The site on this target, a HIT domain-containing protein from Actinomycetes, mixes aliphatic and aromatic side chains with charged groups and exposed backbone. A binder must cover the nonpolar surface without crowding it, and compensate any polar group it shields from water. The binder here is a 118-residue nanobody (VHH). All complexes described are computational models, and the binding outcomes are predictions drawn from them, not measurements.

Target sequence: MFNHEPDGYRCPFCRVLAGIDDEANTQRDIVLRTADAAALIAPRWWPNNHGHVLVVPTAHHENLYDLPDRYGHAVHDVVRRVAVAMRDSYGCDGVSTRQHNEPAGDQDVWHHHVHVFPRYVGDDLHGSTPYERFVPG

Starting nanobody: QVQLQESGGGLVQPGGSLRLSCIASGRTFGLMAMGWFRQVPGKERTFVSGIYLLFDTTYYVNSVKGRFTISRDRAKNTVYLQMNSLKPEDTAVYYCAAMSARTGEVYWGQGTQVTVSS

Numbering is sequential along each chain, without an antibody scheme. Residues belong to the binder unless identified as the target's. Each candidate is built on, and compared with, the best design so far.

## Candidate 1

Phe29→Gly with Met32→Phe, both in CDR1, is predicted to boost binding. Gly29 gives up the contact with target Gly91, while Phe32 keeps methionine's partners, target Trp45, Gly51 and Tyr90, and adds target Ile41. The ring may cover this largely nonpolar patch more fully, but neither mutation is tested alone. Both are carried forward.

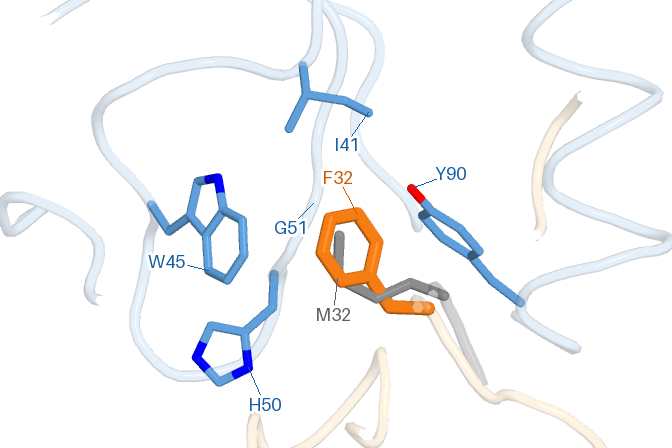
Met32→Phe near target Ile41, Trp45, Gly51 and Tyr90, with the old side chain gray, the new one orange and target residues blue. In every panel, a dashed line is a polar contact in that particular model; the description keeps to bonds found in a majority of the models.

## Candidate 2

With Leu54→Arg in CDR2 and Thr103→Ser in CDR3, predicted affinity is far lower. No reliable binding arrangement emerges, so any explanation is tentative. Leu54 had rested against target Ala85, Met86 and Tyr90, a nonpolar setting where a charge is probably costly. Serine could in principle preserve the backbone hydrogen bond from Thr103 to target His50.

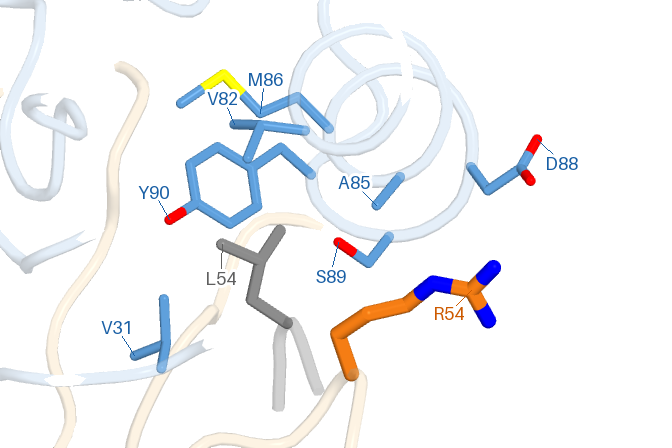
Leu54→Arg near target Ala85, Met86 and Tyr90.

## Candidate 3

Leu53→His in CDR2 and Val106→Trp in CDR3 give a predicted gain and are retained. The local contacts do not explain it: position 53 only grazes target Ser89 before and after, and position 106 has no consistent partner in either model. Elsewhere, Arg102 forms a salt bridge with target Asp93, and Thr57 hydrogen-bonds to the backbone of target Val31.

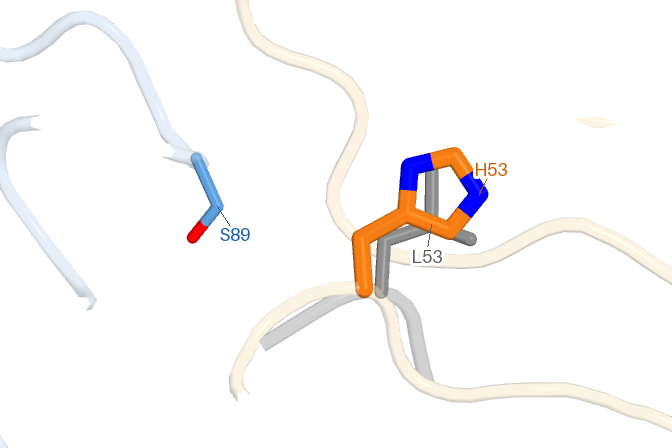
Leu53→His beside target Ser89.

## Candidate 4

The pair Gly30→Asn in CDR1 and Met99→Leu in CDR3 scores far below the best design so far. Asn30 bonds to the backbone of target Tyr90 and Gly91, replacing glycine's main-chain hydrogen bond with target Ser89. Leu99 keeps target Trp45 but loses target His50. Leu54 also leaves target Tyr90, and the Arg102 salt bridge breaks, suggesting that the new bonds come at the expense of neighboring contacts.

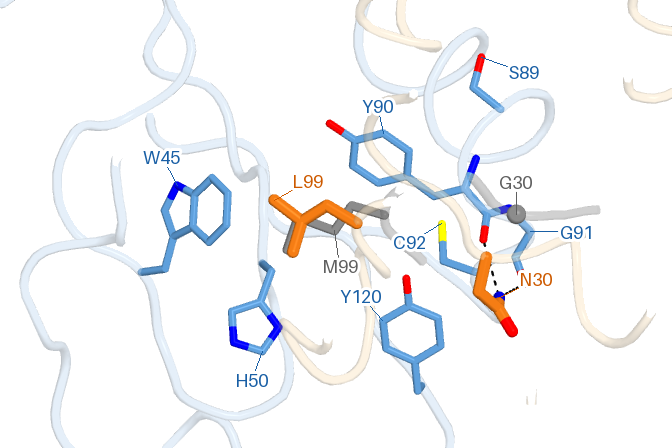
Gly30→Asn and Met99→Leu near target Trp45, His50, Ser89, Tyr90 and Gly91.

## Candidate 5

Phe55→Gly and Tyr59→Ser, both in CDR2, are strongly disfavored by the calculation. Phe55 had packed against target Val31, Leu32, Val82 and Ala85, whereas glycine scarcely reaches even the first of these. Ser59 still meets target Arg28, as tyrosine did. Vacating the hydrophobic patch is the likelier cause.

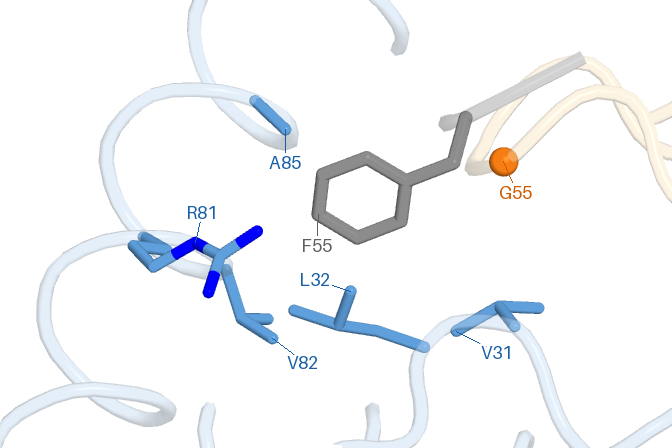
Phe55→Gly near target Val31, Leu32, Val82 and Ala85.

## Candidate 6

Combining Phe55→Gly with Arg102→Lys in CDR3 also gives a large predicted loss. Lys102 keeps the backbone bond to target His50 and the packing on target Tyr120, but loses arginine's salt bridge to target Asp93 and its bond to the backbone of target Gly91. Gly55 again leaves the hydrophobic patch uncovered, and a steep drop with different partner mutations points toward the missing ring.

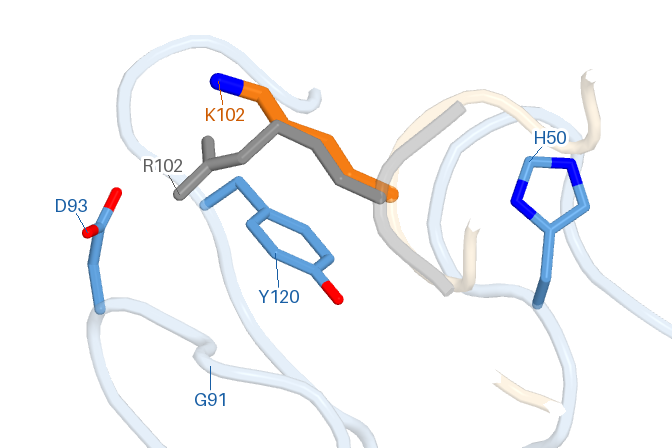
Arg102→Lys near target His50, Gly91, Asp93 and Tyr120.

## Candidate 7

Leu54→Phe with Tyr59→Thr is predicted to diminish binding sharply. The model settles on no dependable placement, leaving the new contacts unknown. A rigid ring may fit poorly where leucine met target Ala85, Met86 and Tyr90, and threonine offers less surface to target Arg28, but both explanations are conjecture.

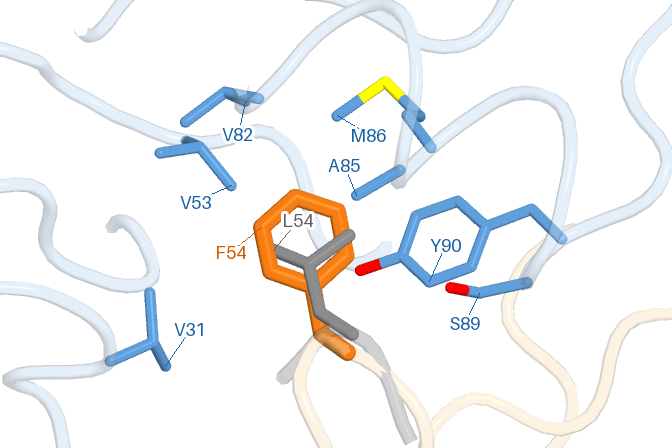
Leu54→Phe near target Val31, Ala85, Met86 and Tyr90.

## Candidate 8

Predicted affinity is lower with Leu54→Ile and the CDR3 mutation Ala101→Gly. Ile54 retains target Ala85 and Met86 but trades target Tyr90 for Val31 and Val82. Gly101 adds a main-chain bond with target His50, yet also loses target Tyr90. Isoleucine branches closer to the backbone than leucine and glycine lacks alanine's methyl, so poorer coverage of that tyrosine may be the shared cost.

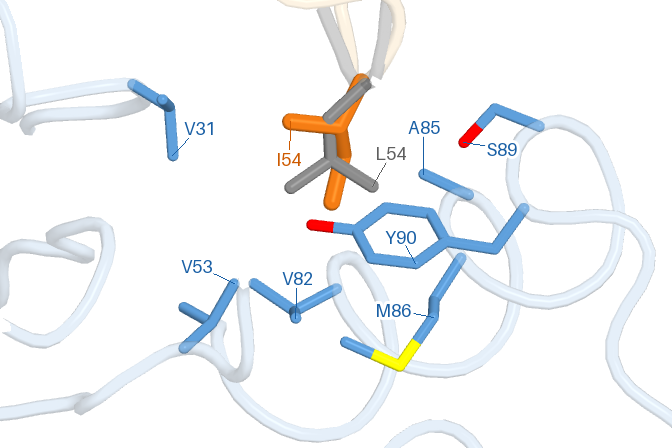
Leu54→Ile near target Val31, Val82, Ala85, Met86 and Tyr90.

## Candidate 9

Phe32→Met together with Met99→Leu scores above the best design so far and replaces it. The restored methionine touches the same residues as the ring, target Ile41, Trp45, Gly51 and Tyr90, so aromaticity appears unnecessary here. Leu99 keeps target Trp45 and drops target His50.

The gain may arise elsewhere: framework Phe47 reaches target Arg28, Phe55 adds target Arg81, and Tyr59 bonds to the backbone of target Gln27, although the Arg102 salt bridge disappears. Leu99 also appeared in candidate 4, which makes Asn30 the stronger suspect there.

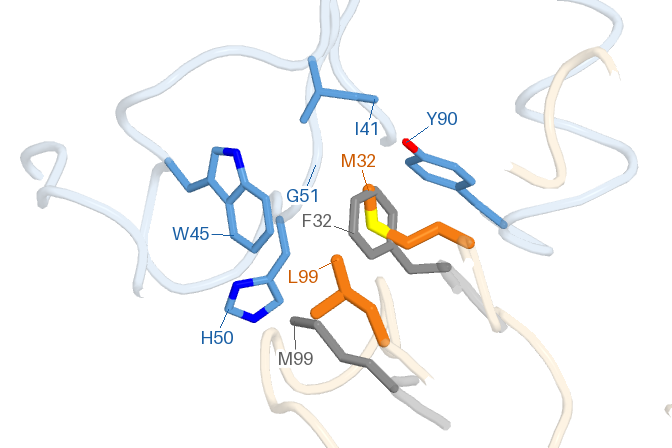
Phe32→Met and Met99→Leu near target Ile41, Trp45, His50, Gly51 and Tyr90.

## Candidate 10

A large predicted loss follows Phe55→Tyr and Leu99→Phe. Tyr55 gains a hydrogen bond to the backbone of target Arg81 but stops packing on target Val31 and Val82. Phe99 contacts target His50 as well as Trp45, while Met32 loses that tryptophan. The added hydroxyl may pull the ring out of position, and the bulkier residue 99 may crowd Met32.

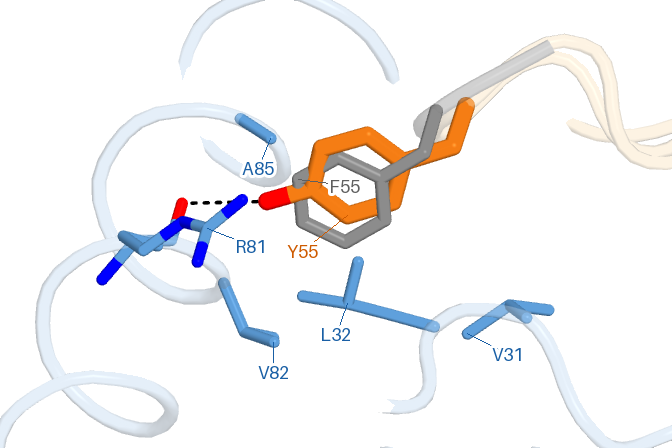
Phe55→Tyr near target Val31, Leu32, Arg81, Val82 and Ala85.

## Candidate 11

Arg102→Pro and Trp106→Val are disfavored by the calculation. Proline still touches target Tyr120 but, having no amide hydrogen, loses the backbone bond to target His50. In the best design so far, Trp106 now packs on target Phe134 and Pro136 and bonds to the backbone of the former. Valine keeps none of this, and framework Phe37 also loses target Pro136. Either mutation could account for the decline.

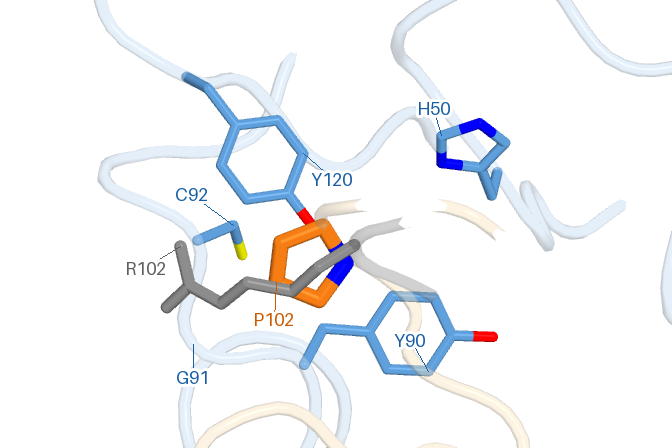
Arg102→Pro near target His50 and Tyr120.

## Candidate 12

Leu54→Phe, this time with Gly104→Asp in CDR3, is predicted to diminish binding. Phe54 keeps leucine's partners and adds target Val31, Ile41 and Val53. Asp104 packs on target Trp45 and His50, which glycine only brushed, and hydrogen-bonds to target Tyr131. However, Phe55 loses target Val31, Leu99 loses target Trp45, and Thr103 loses its bond to target His50. The larger side chains seem to displace established contacts, and shielding a carboxylate from water may add a penalty.

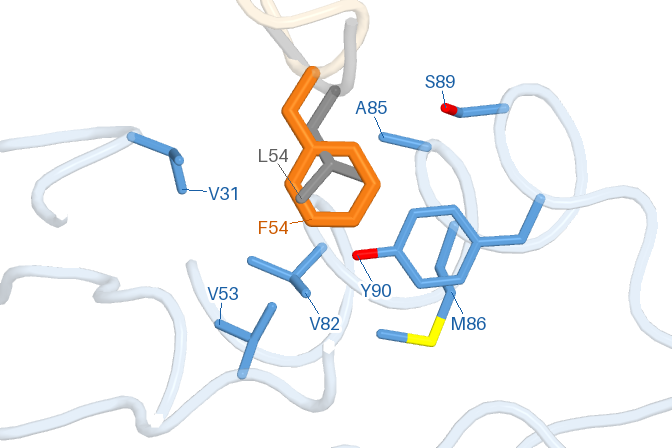
Leu54→Phe near target Val31, Val53, Ala85, Met86 and Tyr90.

## Candidate 13

For Tyr52→Val and Thr57→Leu in CDR2, predicted affinity is much lower. Both positions still touch target Val31, but valine no longer reaches target Ile41, and leucine lacks threonine's hydrogen bond to the backbone of target Val31. Hydrophobicity alone seems insufficient on this strand, where reach and a well-placed hydroxyl may both matter.

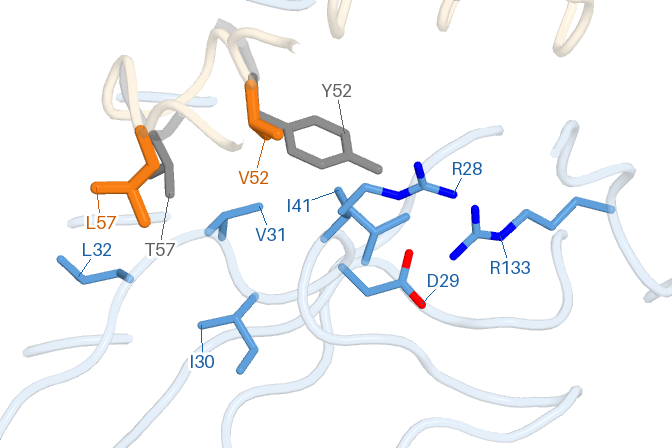
Tyr52→Val and Thr57→Leu near target Val31, Leu32 and Ile41.

## Candidate 14

The candidate carrying Met32→Asn and Arg102→Ile scores far below the best design so far. Asn32 hydrogen-bonds to target Tyr90 and still packs on it, but abandons target Ile41, Trp45 and Gly51. Ile102 preserves arginine's contacts with target His50 and Tyr120. The short, polar residue at 32 is therefore the more plausible cause.

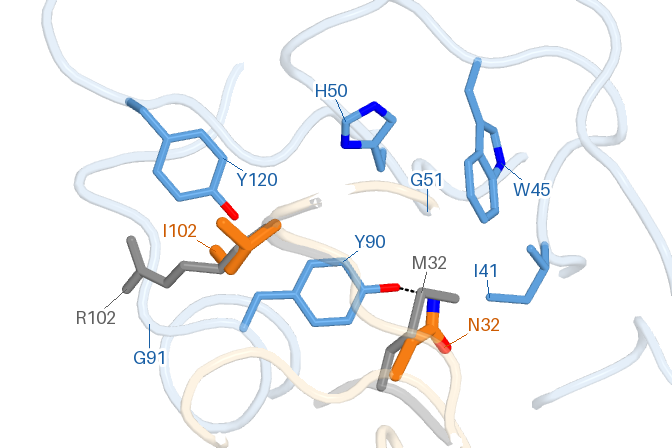
Met32→Asn and Arg102→Ile near target Ile41, Trp45, His50, Tyr90 and Tyr120.

## Candidate 15

Leu31→Tyr in CDR1 and Tyr52→Phe produce a large predicted loss. Tyr31 makes a main-chain bond with target Ser89, which leucine hardly touched, and Phe52 retains target Val31 and Ile41. These contacts do not explain the result. Adjacent Met32 does lose target Ile41 and Gly51, hinting at an unfavorable shift of CDR1.

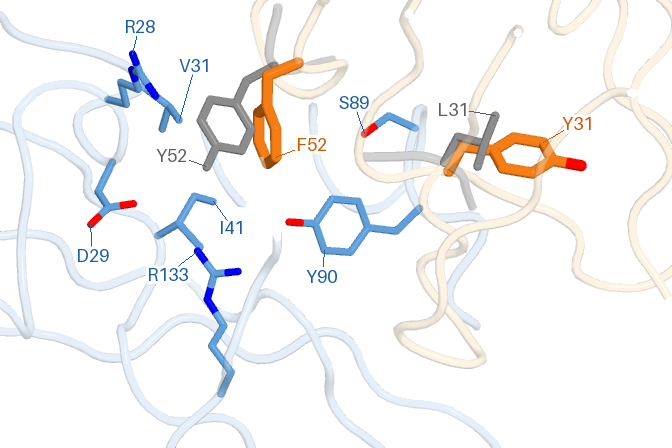
Leu31→Tyr and Tyr52→Phe near target Val31, Ile41 and Ser89.

## Candidate 16

The calculation disfavors Phe55→Val with Tyr59→Val. Val55 only skims target Val31, Leu32 and Ala85, and is apparently too short to replace the ring. Val59 keeps target Arg28 but loses tyrosine's packing on target Gln27 and its bonds to the backbone of target Gln27 and Ile30. Both positions remain nonpolar, yet each probably lacks the necessary reach.

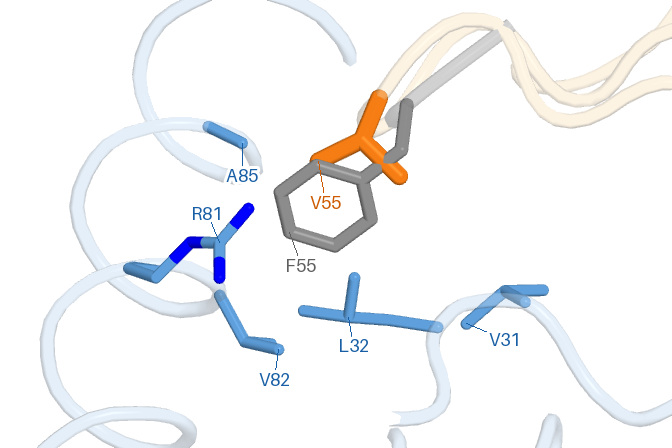
Phe55→Val near target Val31, Leu32, Arg81, Val82 and Ala85.

## Candidate 17

Ala101→Tyr and Thr103→Leu in CDR3 are predicted to diminish binding greatly. Tyr101 extends alanine's contact with target Tyr90 to target His50 and Ser89, with new hydrogen bonds. Leu103 loses the backbone bond to target His50 and makes only marginal contact. The added bulk may distort the loop, although the contacts leave the size of the loss unexplained.

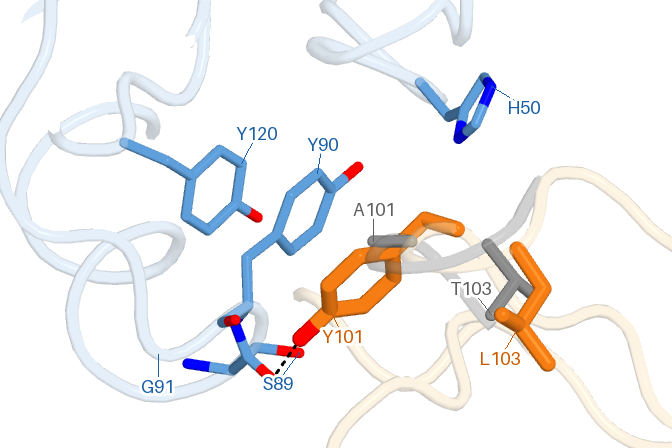
Ala101→Tyr and Thr103→Leu near target His50, Ser89 and Tyr90.

## What the predictions favor

Candidate 9 is the best design overall. It differs from the start by Phe29→Gly, Leu53→His, Met99→Leu and Val106→Trp. Its predicted affinity is far higher than the starting nanobody's, and its interface is modeled with confidence.

Final nanobody: QVQLQESGGGLVQPGGSLRLSCIASGRTGGLMAMGWFRQVPGKERTFVSGIYHLFDTTYYVNSVKGRFTISRDRAKNTVYLQMNSLKPEDTAVYYCAALSARTGEWYWGQGTQVTVSS

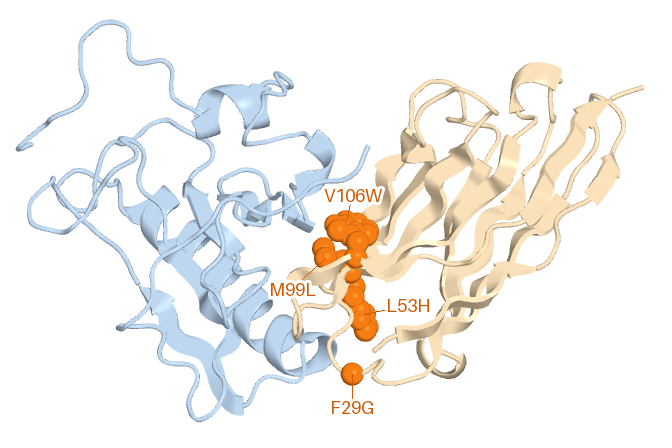
The final complex, with the target pale blue, the binder pale orange and side chains that differ from the start as orange spheres.

Because mutations come in pairs, preferences at single positions remain inferences. The predictions favor a hydrophobic center, with Phe55 covering target Val31, Leu32, Val82 and Ala85, and Leu54 against target Ala85, Met86 and Tyr90. Position 32 suits a sizable nonpolar residue, methionine or phenylalanine, spanning target Ile41, Trp45 and Tyr90. Leucine or methionine at 99 covers target Trp45.

Around this center, the models favor Tyr52 reaching target Ile41, and the hydroxyl-bearing Thr57 and Tyr59 bonding to target backbone. In CDR3 they favor compact Ala101 against target Tyr90 and backbone bonds from positions 102 and 103 to target His50, while the salt bridge to target Asp93 appears dispensable. Trp106 and framework Phe37 and Trp108 extend the interface to target Pro136.

The predictions argue against shrinking positions 52, 55 or 59, placing polar or charged groups at 32, 54 or 55, and adding bulk at 30, 31, 54, 101 or 104. At this site, a new hydrogen bond or wider contact seldom appears to repay the loss of established nonpolar packing.